Designing a nanobody against an FCB group transcriptional repressor

The site on this repressor poses a problem of mixed chemistry. One helical stretch interleaves lysines, glutamates and valines, while nearby loops and another helix expose aspartates. A binder must cover the nonpolar patches without stranding the charges beside them. Structures and effects on binding here are all computational calls, drawn from modelled interfaces rather than from measurement.

Target sequence: MNKEVVRKVLVEKGLKVTPQRLVVINTLNEIQNHPTAEKIIEYIKKNHPNIAVGTIYRTLETFVENGIIKKVKTEKDVMRYDVVTDHHHHLYCNECDYIENYFDDELDQLLMDYFKSKKLPEFNIREINLQIVGSYNPHKQKQG

Starting nanobody: EVQLVESGGGLVQAGGSLRLSCVASGINIGSSSMAWYRQPPGNERDWVATILHGLNLYADSVKGRFTVSRDNAKNTLYLQMNSLEPEDTATYYCWDSRRKIWGQGTLVTVSS

Computed backbone of the complex, before any changes:
Amino acid sequence: MNKEVVRKVLVEKGLKVTPQRLVVINTLNEIQNHPTAEKIIEYIKKNHPNIAVGTIYRTLETFVENGIIKKVKTEKDVMRYDVVTDHHHHLYCNECDYIENYFDDELDQLLMDYFKSKKLPEFNIREINLQIVGSYNPHKQKQG
Amino acid sequence: EVQLVESGGGLVQAGGSLRLSCVASGINIGSSSMAWYRQPPGNERDWVATILHGLNLYADSVKGRFTVSRDNAKNTLYLQMNSLEPEDTATYYCWDSRRKIWGQGTLVTVSS
Repeated sequence: MNKEVVRKVLVEKGLKVTPQRLVVINTLNEIQNHPTAEKIIEYIKKNHPNIAVGTIYRTLETFVENGIIKKVKTEKDVMRYDVVTDHHHHLYCNECDYIENYFDDELDQLLMDYFKSKKLPEFNIREINLQIVGSYNPHKQKQG
Repeated sequence: EVQLVESGGGLVQAGGSLRLSCVASGINIGSSSMAWYRQPPGNERDWVATILHGLNLYADSVKGRFTVSRDNAKNTLYLQMNSLEPEDTATYYCWDSRRKIWGQGTLVTVSS
């Protein structure tokens, strides 16, 4: 994501553009492998040692609250972060804890067509996000 | 096969208008963040506009003059360019950020 676009996203979400917020969002765009907060902090501290750990945590929570990034829930007790805001699904290996973004326009169309015919009572679908649980063979390297 | 094909470029006098189209095939653009970039002669590609879920974003140099939109039924991204200036002369490219693909570009020349 281009630096000017990043600034515009913050402004449109009603957030002040600060150097610390730019560092965090740019780091998320660089990593792009569903990092934990710990990994994000490690990456940032290499090049920006003056940014306090507490500031990084607060920034991540602010970005989640404003829909700039998403939390990815797994079976583990450590949250992952996803900077990809385009609609997608996740492949999740419950053996190695690996998360992969899965984009499938044909699947999305099938899901939308299916629910048009079901006519869920008193419910408006806004989006359908699948977590597809399985395992890789062979297993992938740990993320985060 | 995934393709983005731009059209609508041409020669226009300063103050004029053009509408660029980017027709997508093999993808559904309604699910993607899409953008317009431009490359002035002898320069790097510059960001122009982005259509993002619920947001239309513009470079400062084009804000108020250019409008990005899409028509999901036609699977087409548009760039409406008004009040064109000679500095807008460039090859304009459509970009799908999800798939990291470019179109081939359409040349816009604005004469004084």

Numbering is sequential along each chain, not by an antibody scheme. At the start, the binder's CDR1 loop reaches target Asp86 and Asp105, CDR2 and the framework lie along the helix bearing target Lys8, and CDR3 meets target Phe103 and Asp105. Every edit is to the binder, and each step is compared with the parent, the best design so far.

Step 1. What happens on changing serine 33 to threonine and histidine 53 to arginine?

Prediction: Affinity rises, and this becomes the parent. In CDR1, Thr33 keeps serine's hydrogen bonds to target Asp86. In CDR2, His53 only rests on that aspartate, whereas Arg53 forms a salt bridge with target Glu127 and a hydrogen bond to the Thr85 backbone. These plausibly outweigh the nearby positive charge of target Lys70, though neither edit is tested alone.

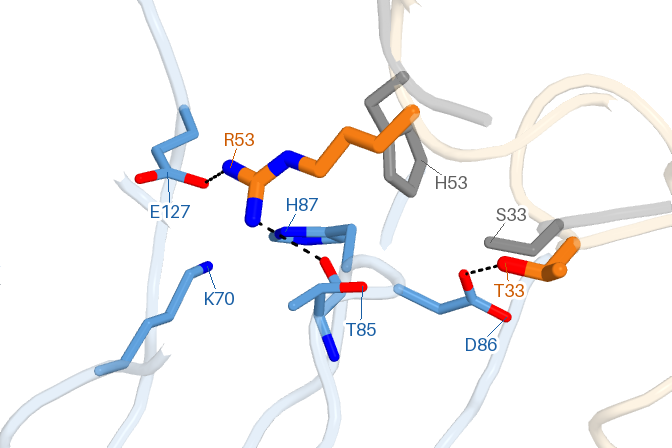
Arg53 and Thr33 with target Thr85, Asp86 and Glu127; in close-ups, old side chains are gray, new ones orange and target residues blue. Dashes in these pictures mark polar contacts in a single prediction; some don't hold up in repeat predictions, and the text doesn't count them.

Step 2. What about asparagine 28 to aspartate with leucine 52 to proline?

Prediction: Binding weakens sharply, and no reliable complex emerges. The parent's Asn28 makes a backbone hydrogen bond to target Asp105, and Leu52 grazes target Thr85. Acid facing acid may repel, and proline may distort CDR2.

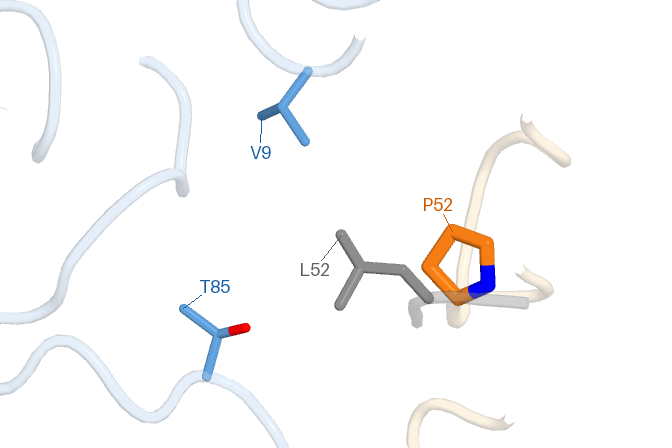
Leucine 52 to proline, with target Val9 and Thr85.

Step 3. How does leucine 57 to phenylalanine fare?

Prediction: Affinity falls, so the parent stays. Leu57 in CDR2 lies against target Lys8 and Glu12; the ring keeps Lys8 but trades Glu12 for Val9. New contacts from binder Trp47 and Tyr58 do not compensate. Leucine's shape seems to fit this helix better.

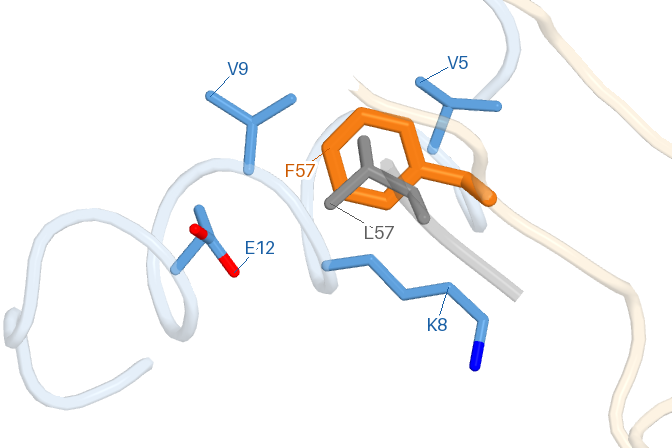
Leucine 57 to phenylalanine, with target Lys8, Val9 and Glu12.

Step 4. What follows from asparagine 28 to threonine, serine 32 to lysine, leucine 52 to phenylalanine and leucine 55 to isoleucine?

Prediction: The variant binds far more weakly, with no dependable pose. Apart from Asn28, the replaced residues only brush the target, at Asp86, Thr85, Glu12 and Lys13. The contacts do not reveal which edit hurts.

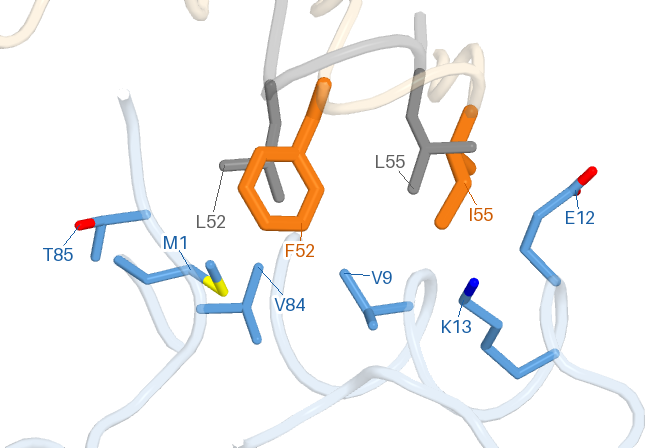
Phe52 and Ile55, with target Glu12, Lys13 and Thr85.

Step 5. What of serine 31 to arginine, threonine 50 to tryptophan, arginine 53 to phenylalanine and leucine 57 to phenylalanine?

Prediction: Binding diminishes, and the nanobody docks differently. Arg31 meets target Asn33 and His34, where serine bonds to Asp105. Phe53 gives up the salt bridge for a largely nonpolar patch including target Ile25 and Ile68, while Trp50 and Phe57 both cover target Val5. The added packing apparently cannot repay the lost polar bonds.

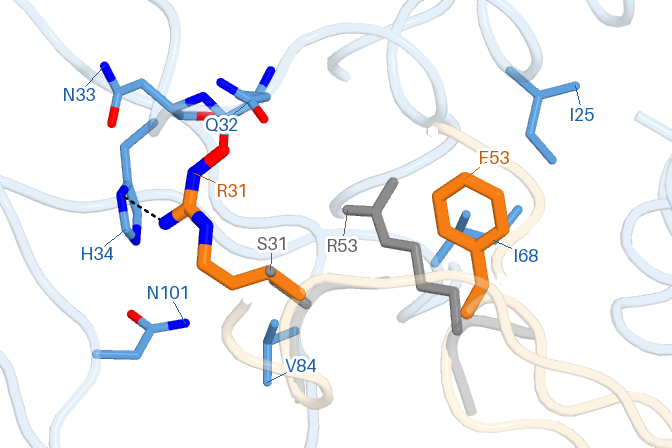
Phe53 and Arg31 with target Ile25, Asn33, His34 and Ile68, the old binder laid onto the new pose.

Step 6. What comes of serine 31 to proline, leucine 55 to valine, leucine 57 to threonine and arginine 98 to leucine?

Prediction: Affinity falls steeply, and the placement is uncertain. Proline lacks the hydroxyl that Ser31 offers target Asp105, shorter CDR2 side chains may miss the helix, and Leu98 removes a positive charge beside target Phe103. Any of these could contribute.

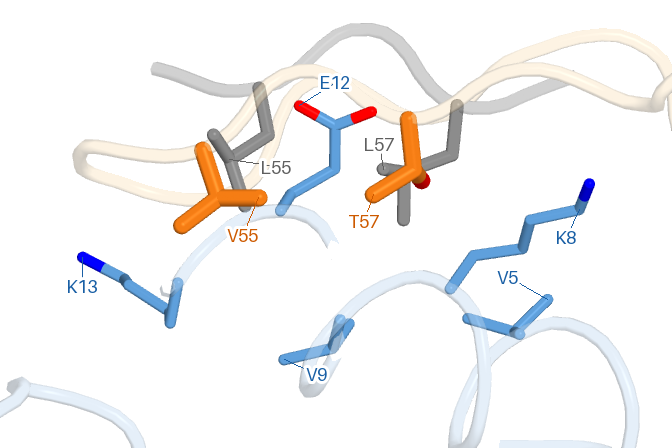
Thr57 and Val55, with target Lys8, Glu12 and Lys13.

Step 7. What does threonine 50 to lysine do?

Prediction: It greatly diminishes binding. Thr50 in CDR2 just reaches target Val5; Lys50 pairs with target Glu100 in a different pose. Since the tryptophan variant also moves, the original arrangement may lack room for a large residue here.

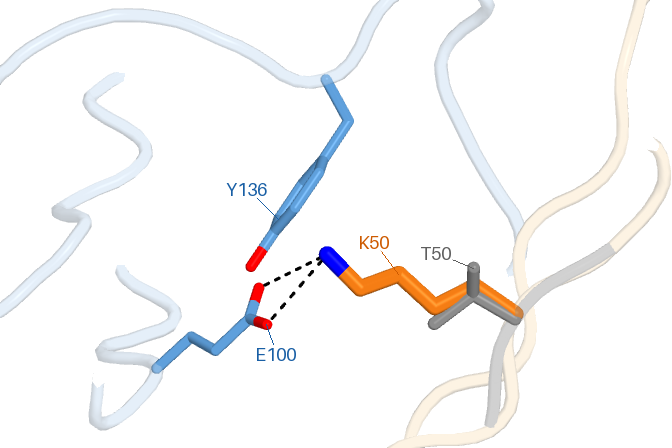
Threonine 50 to lysine with target Glu100 and Tyr136, the old binder laid onto the new pose.

Step 8. What about serine 31 to tyrosine, serine 32 to glycine, threonine 33 to isoleucine and leucine 57 to tyrosine?

Prediction: Binding is much weaker, and no convincing complex forms. Isoleucine cannot supply Thr33's side-chain hydrogen bond to target Asp86, and Tyr57 puts a ring where phenylalanine fares poorly. Both are suspects, neither proven.

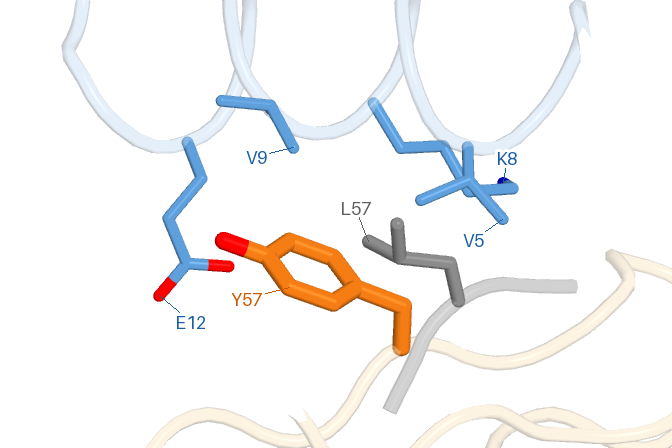
Leucine 57 to tyrosine, with target Lys8, Val9 and Glu12.

Step 9. How do leucine 52 to methionine, leucine 55 to phenylalanine, tyrosine 58 to phenylalanine and arginine 98 to lysine fare?

Prediction: Affinity drops sharply, leaving the pose unresolved. The three CDR2 residues touch the target only lightly in the parent, and Arg98 in CDR3 rests on target Phe103. Lysine keeps the charge but lacks arginine's flat guanidinium group, which may matter against a ring.

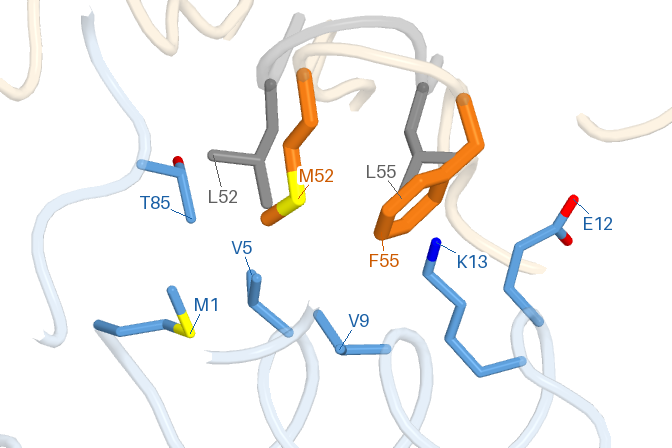
Phe55 and Met52, with target Glu12, Lys13 and Thr85.

Step 10. What happens with asparagine 28 to lysine, serine 31 to phenylalanine, serine 32 to asparagine and glycine 54 to aspartate?

Prediction: Affinity holds level, and the parent stays. Two hydrogen bonds to target Asp105 disappear, as does binder Arg53's salt bridge, and the new side chains only skim the target. The contacts do not explain why this costs so little.

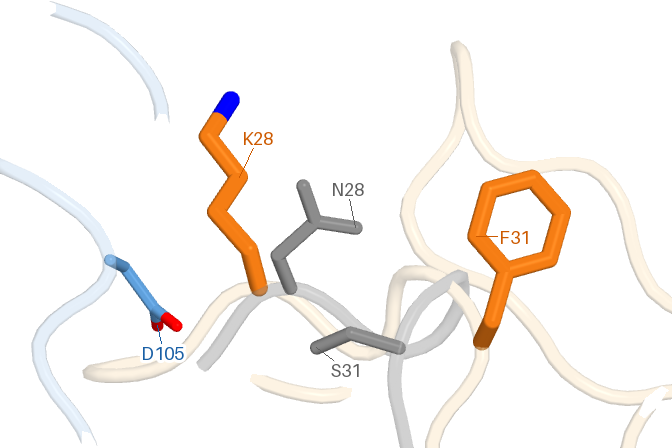
Phe31 and Lys28, with target Asp105.

Step 11. What is the effect of arginine 53 to glycine?

Prediction: The variant binds more weakly. The salt bridge to target Glu127 and the bond to the Thr85 backbone vanish, and binder Leu55's new packing on target Lys13 does not make up for them. This single edit supports the value of arginine, perhaps as much for its reach as for its charge.

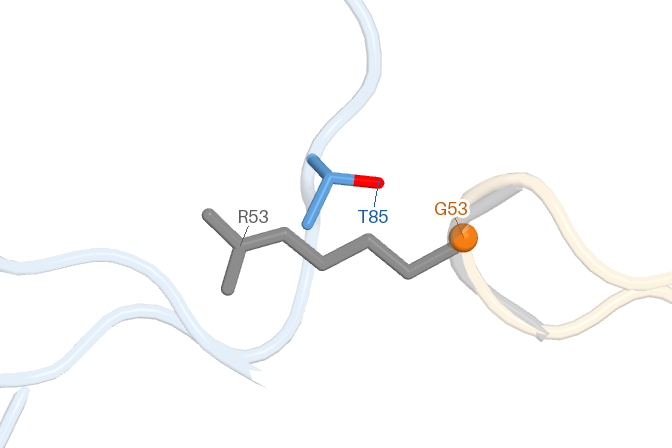
Arginine 53 to glycine with target Thr85, the old binder laid onto the new pose.

Step 12. And serine 97 to glutamate?

Prediction: It boosts binding and is carried forward. Ser97 in CDR3 has no lasting contact, whereas Glu97 lies against target Met1 and hydrogen-bonds to its backbone. The longer side chain seems to bring an acceptor within reach of the start of the target chain.

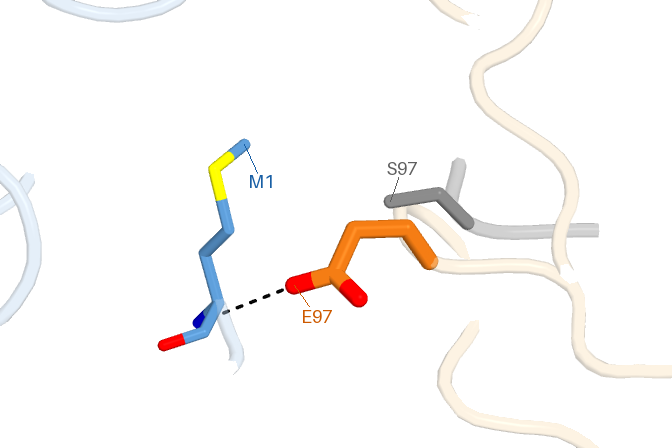
Serine 97 to glutamate, with target Met1.

Step 13. What about asparagine 28 to arginine with serine 31 to phenylalanine?

Prediction: Affinity is essentially unchanged, so neither edit is kept. Arg28 bonds to and lies against target Asp105, much as asparagine does. Phe31 reaches target Asp108, where serine only grazes Asp86 and His87. Even with added contacts around target Thr85 and Asp86, there is no clear gain.

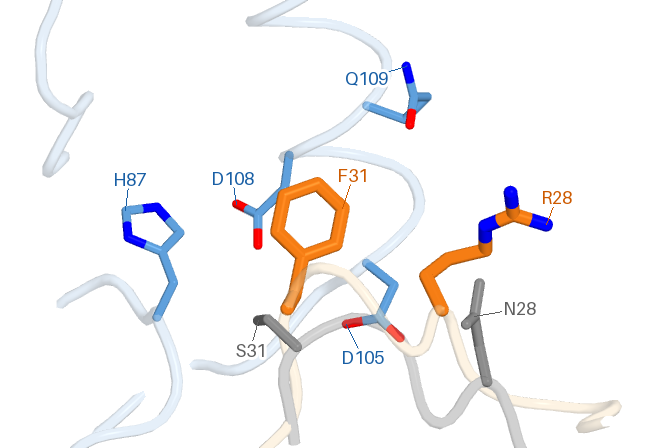
Phe31 and Arg28, with target Asp105, Asp108 and Gln109.

Step 14. What follows from asparagine 28 to aspartate, arginine 53 to lysine, leucine 57 to aspartate and arginine 98 to tyrosine?

Prediction: Affinity plunges, with no trustworthy pose. All four positions contact the target in the parent. The new acids would face target Asp105 and Glu12, making repulsion a plausible part of the loss.

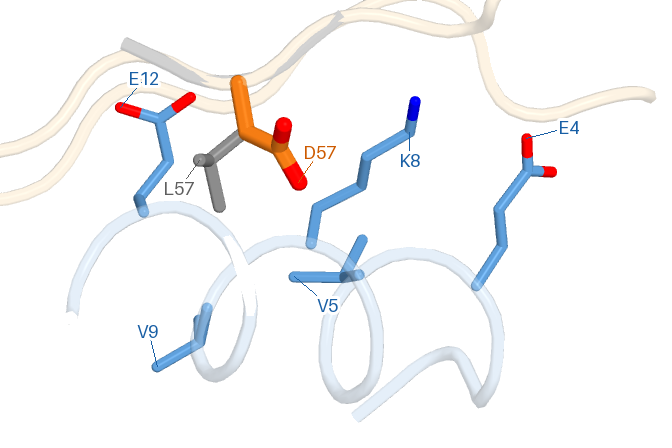
Leucine 57 to aspartate with target Lys8 and Glu12, the variant laid onto the earlier pose.

Step 15. How does leucine 55 to tyrosine fare with leucine 57 to lysine?

Prediction: Binding is greatly diminished, and the docking is uncertain. Both leucines rest on target Glu12, and Leu57 also on Lys8. They probably cover the carbon stems of these charged residues, a job that a polar ring and another positive charge may do badly.

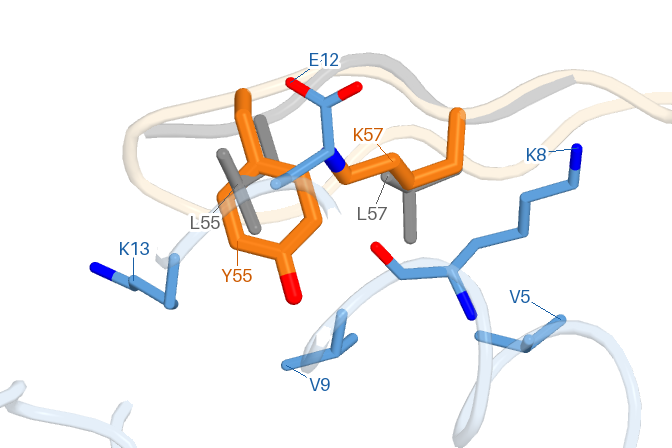
Lys57 and Tyr55 with target Lys8, Glu12 and Lys13, the variant laid onto the earlier pose.

Step 16. What comes of asparagine 28 to arginine, glycine 30 to arginine, serine 31 to phenylalanine and glycine 54 to aspartate?

Prediction: The variant binds more tightly and becomes the parent. Arg28 holds target Asp105 and extends to Gln109. Arg30 lies on target Met112, where glycine makes no lasting contact, and Phe31 covers Asp105, Asp108 and Met112. Binder Asp54 finds no stable partner, and Glu97 loses its packing on target Met1. Given step 13, the gain appears to need Arg30, Asp54 or both; broader coverage of this acidic helix is the likelier explanation.

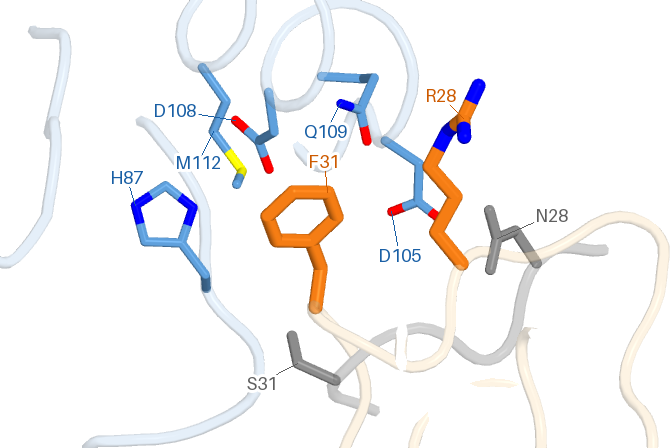
Phe31 and Arg28, with target Asp105, Asp108, Gln109 and Met112.

Step 17. What of arginine 28 to lysine, isoleucine 29 to valine, serine 32 to asparagine and asparagine 56 to arginine?

Prediction: Affinity stays about the same, and the parent stands. Lys28 reproduces arginine's contacts, while positions 29 and 56 remain without steady partners. Asn32 adds a hydrogen bond to target Asp105, perhaps offset by binder Arg98 losing its packing on target Asp86.

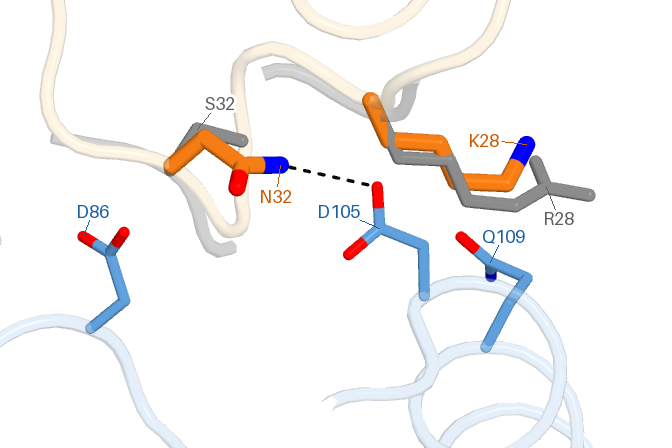
Lys28 and Asn32, with target Asp86, Asp105 and Gln109.

The best design carries the edits of steps 1, 12 and 16. It has a confidently modelled interface and is predicted to bind far more tightly than the start.

Final nanobody: EVQLVESGGGLVQAGGSLRLSCVASGIRIRFSTMAWYRQPPGNERDWVATILRDLNLYADSVKGRFTVSRDNAKNTLYLQMNSLEPEDTATYYCWDERRKIWGQGTLVTVSS

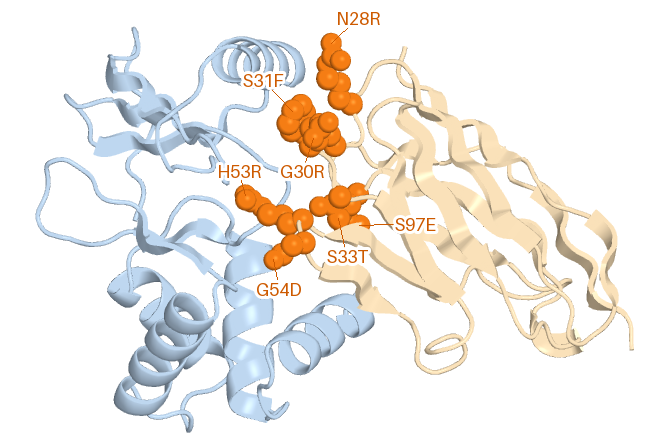
The final complex, target pale blue and binder pale orange, with side chains that differ from the start as orange spheres.

For the target's acidic surface, the predictions favor long positive side chains and hydrogen-bond donors: binder Arg53 toward target Glu127 and Thr85, Thr33 and Arg98 at Asp86, and Arg99 at Asp105. They favor covering the helix from target Asp105 to Met112 with arginine or lysine at binder position 28 together with Arg30 and Phe31, and reaching target Met1 with Glu97. Along the helix bearing target Lys8, the favored designs keep binder Trp47, Leu55 and Leu57 for packing, with Asp60 and Lys63 pairing with target Lys8 and Glu12.

Single edits argue against lysine at binder position 50, glycine at 53 and phenylalanine at 57. Aspartate at 28, a charge at 57 and replacements for Leu52, Leu55 or Arg98 also look risky, though that evidence comes only from combined edits.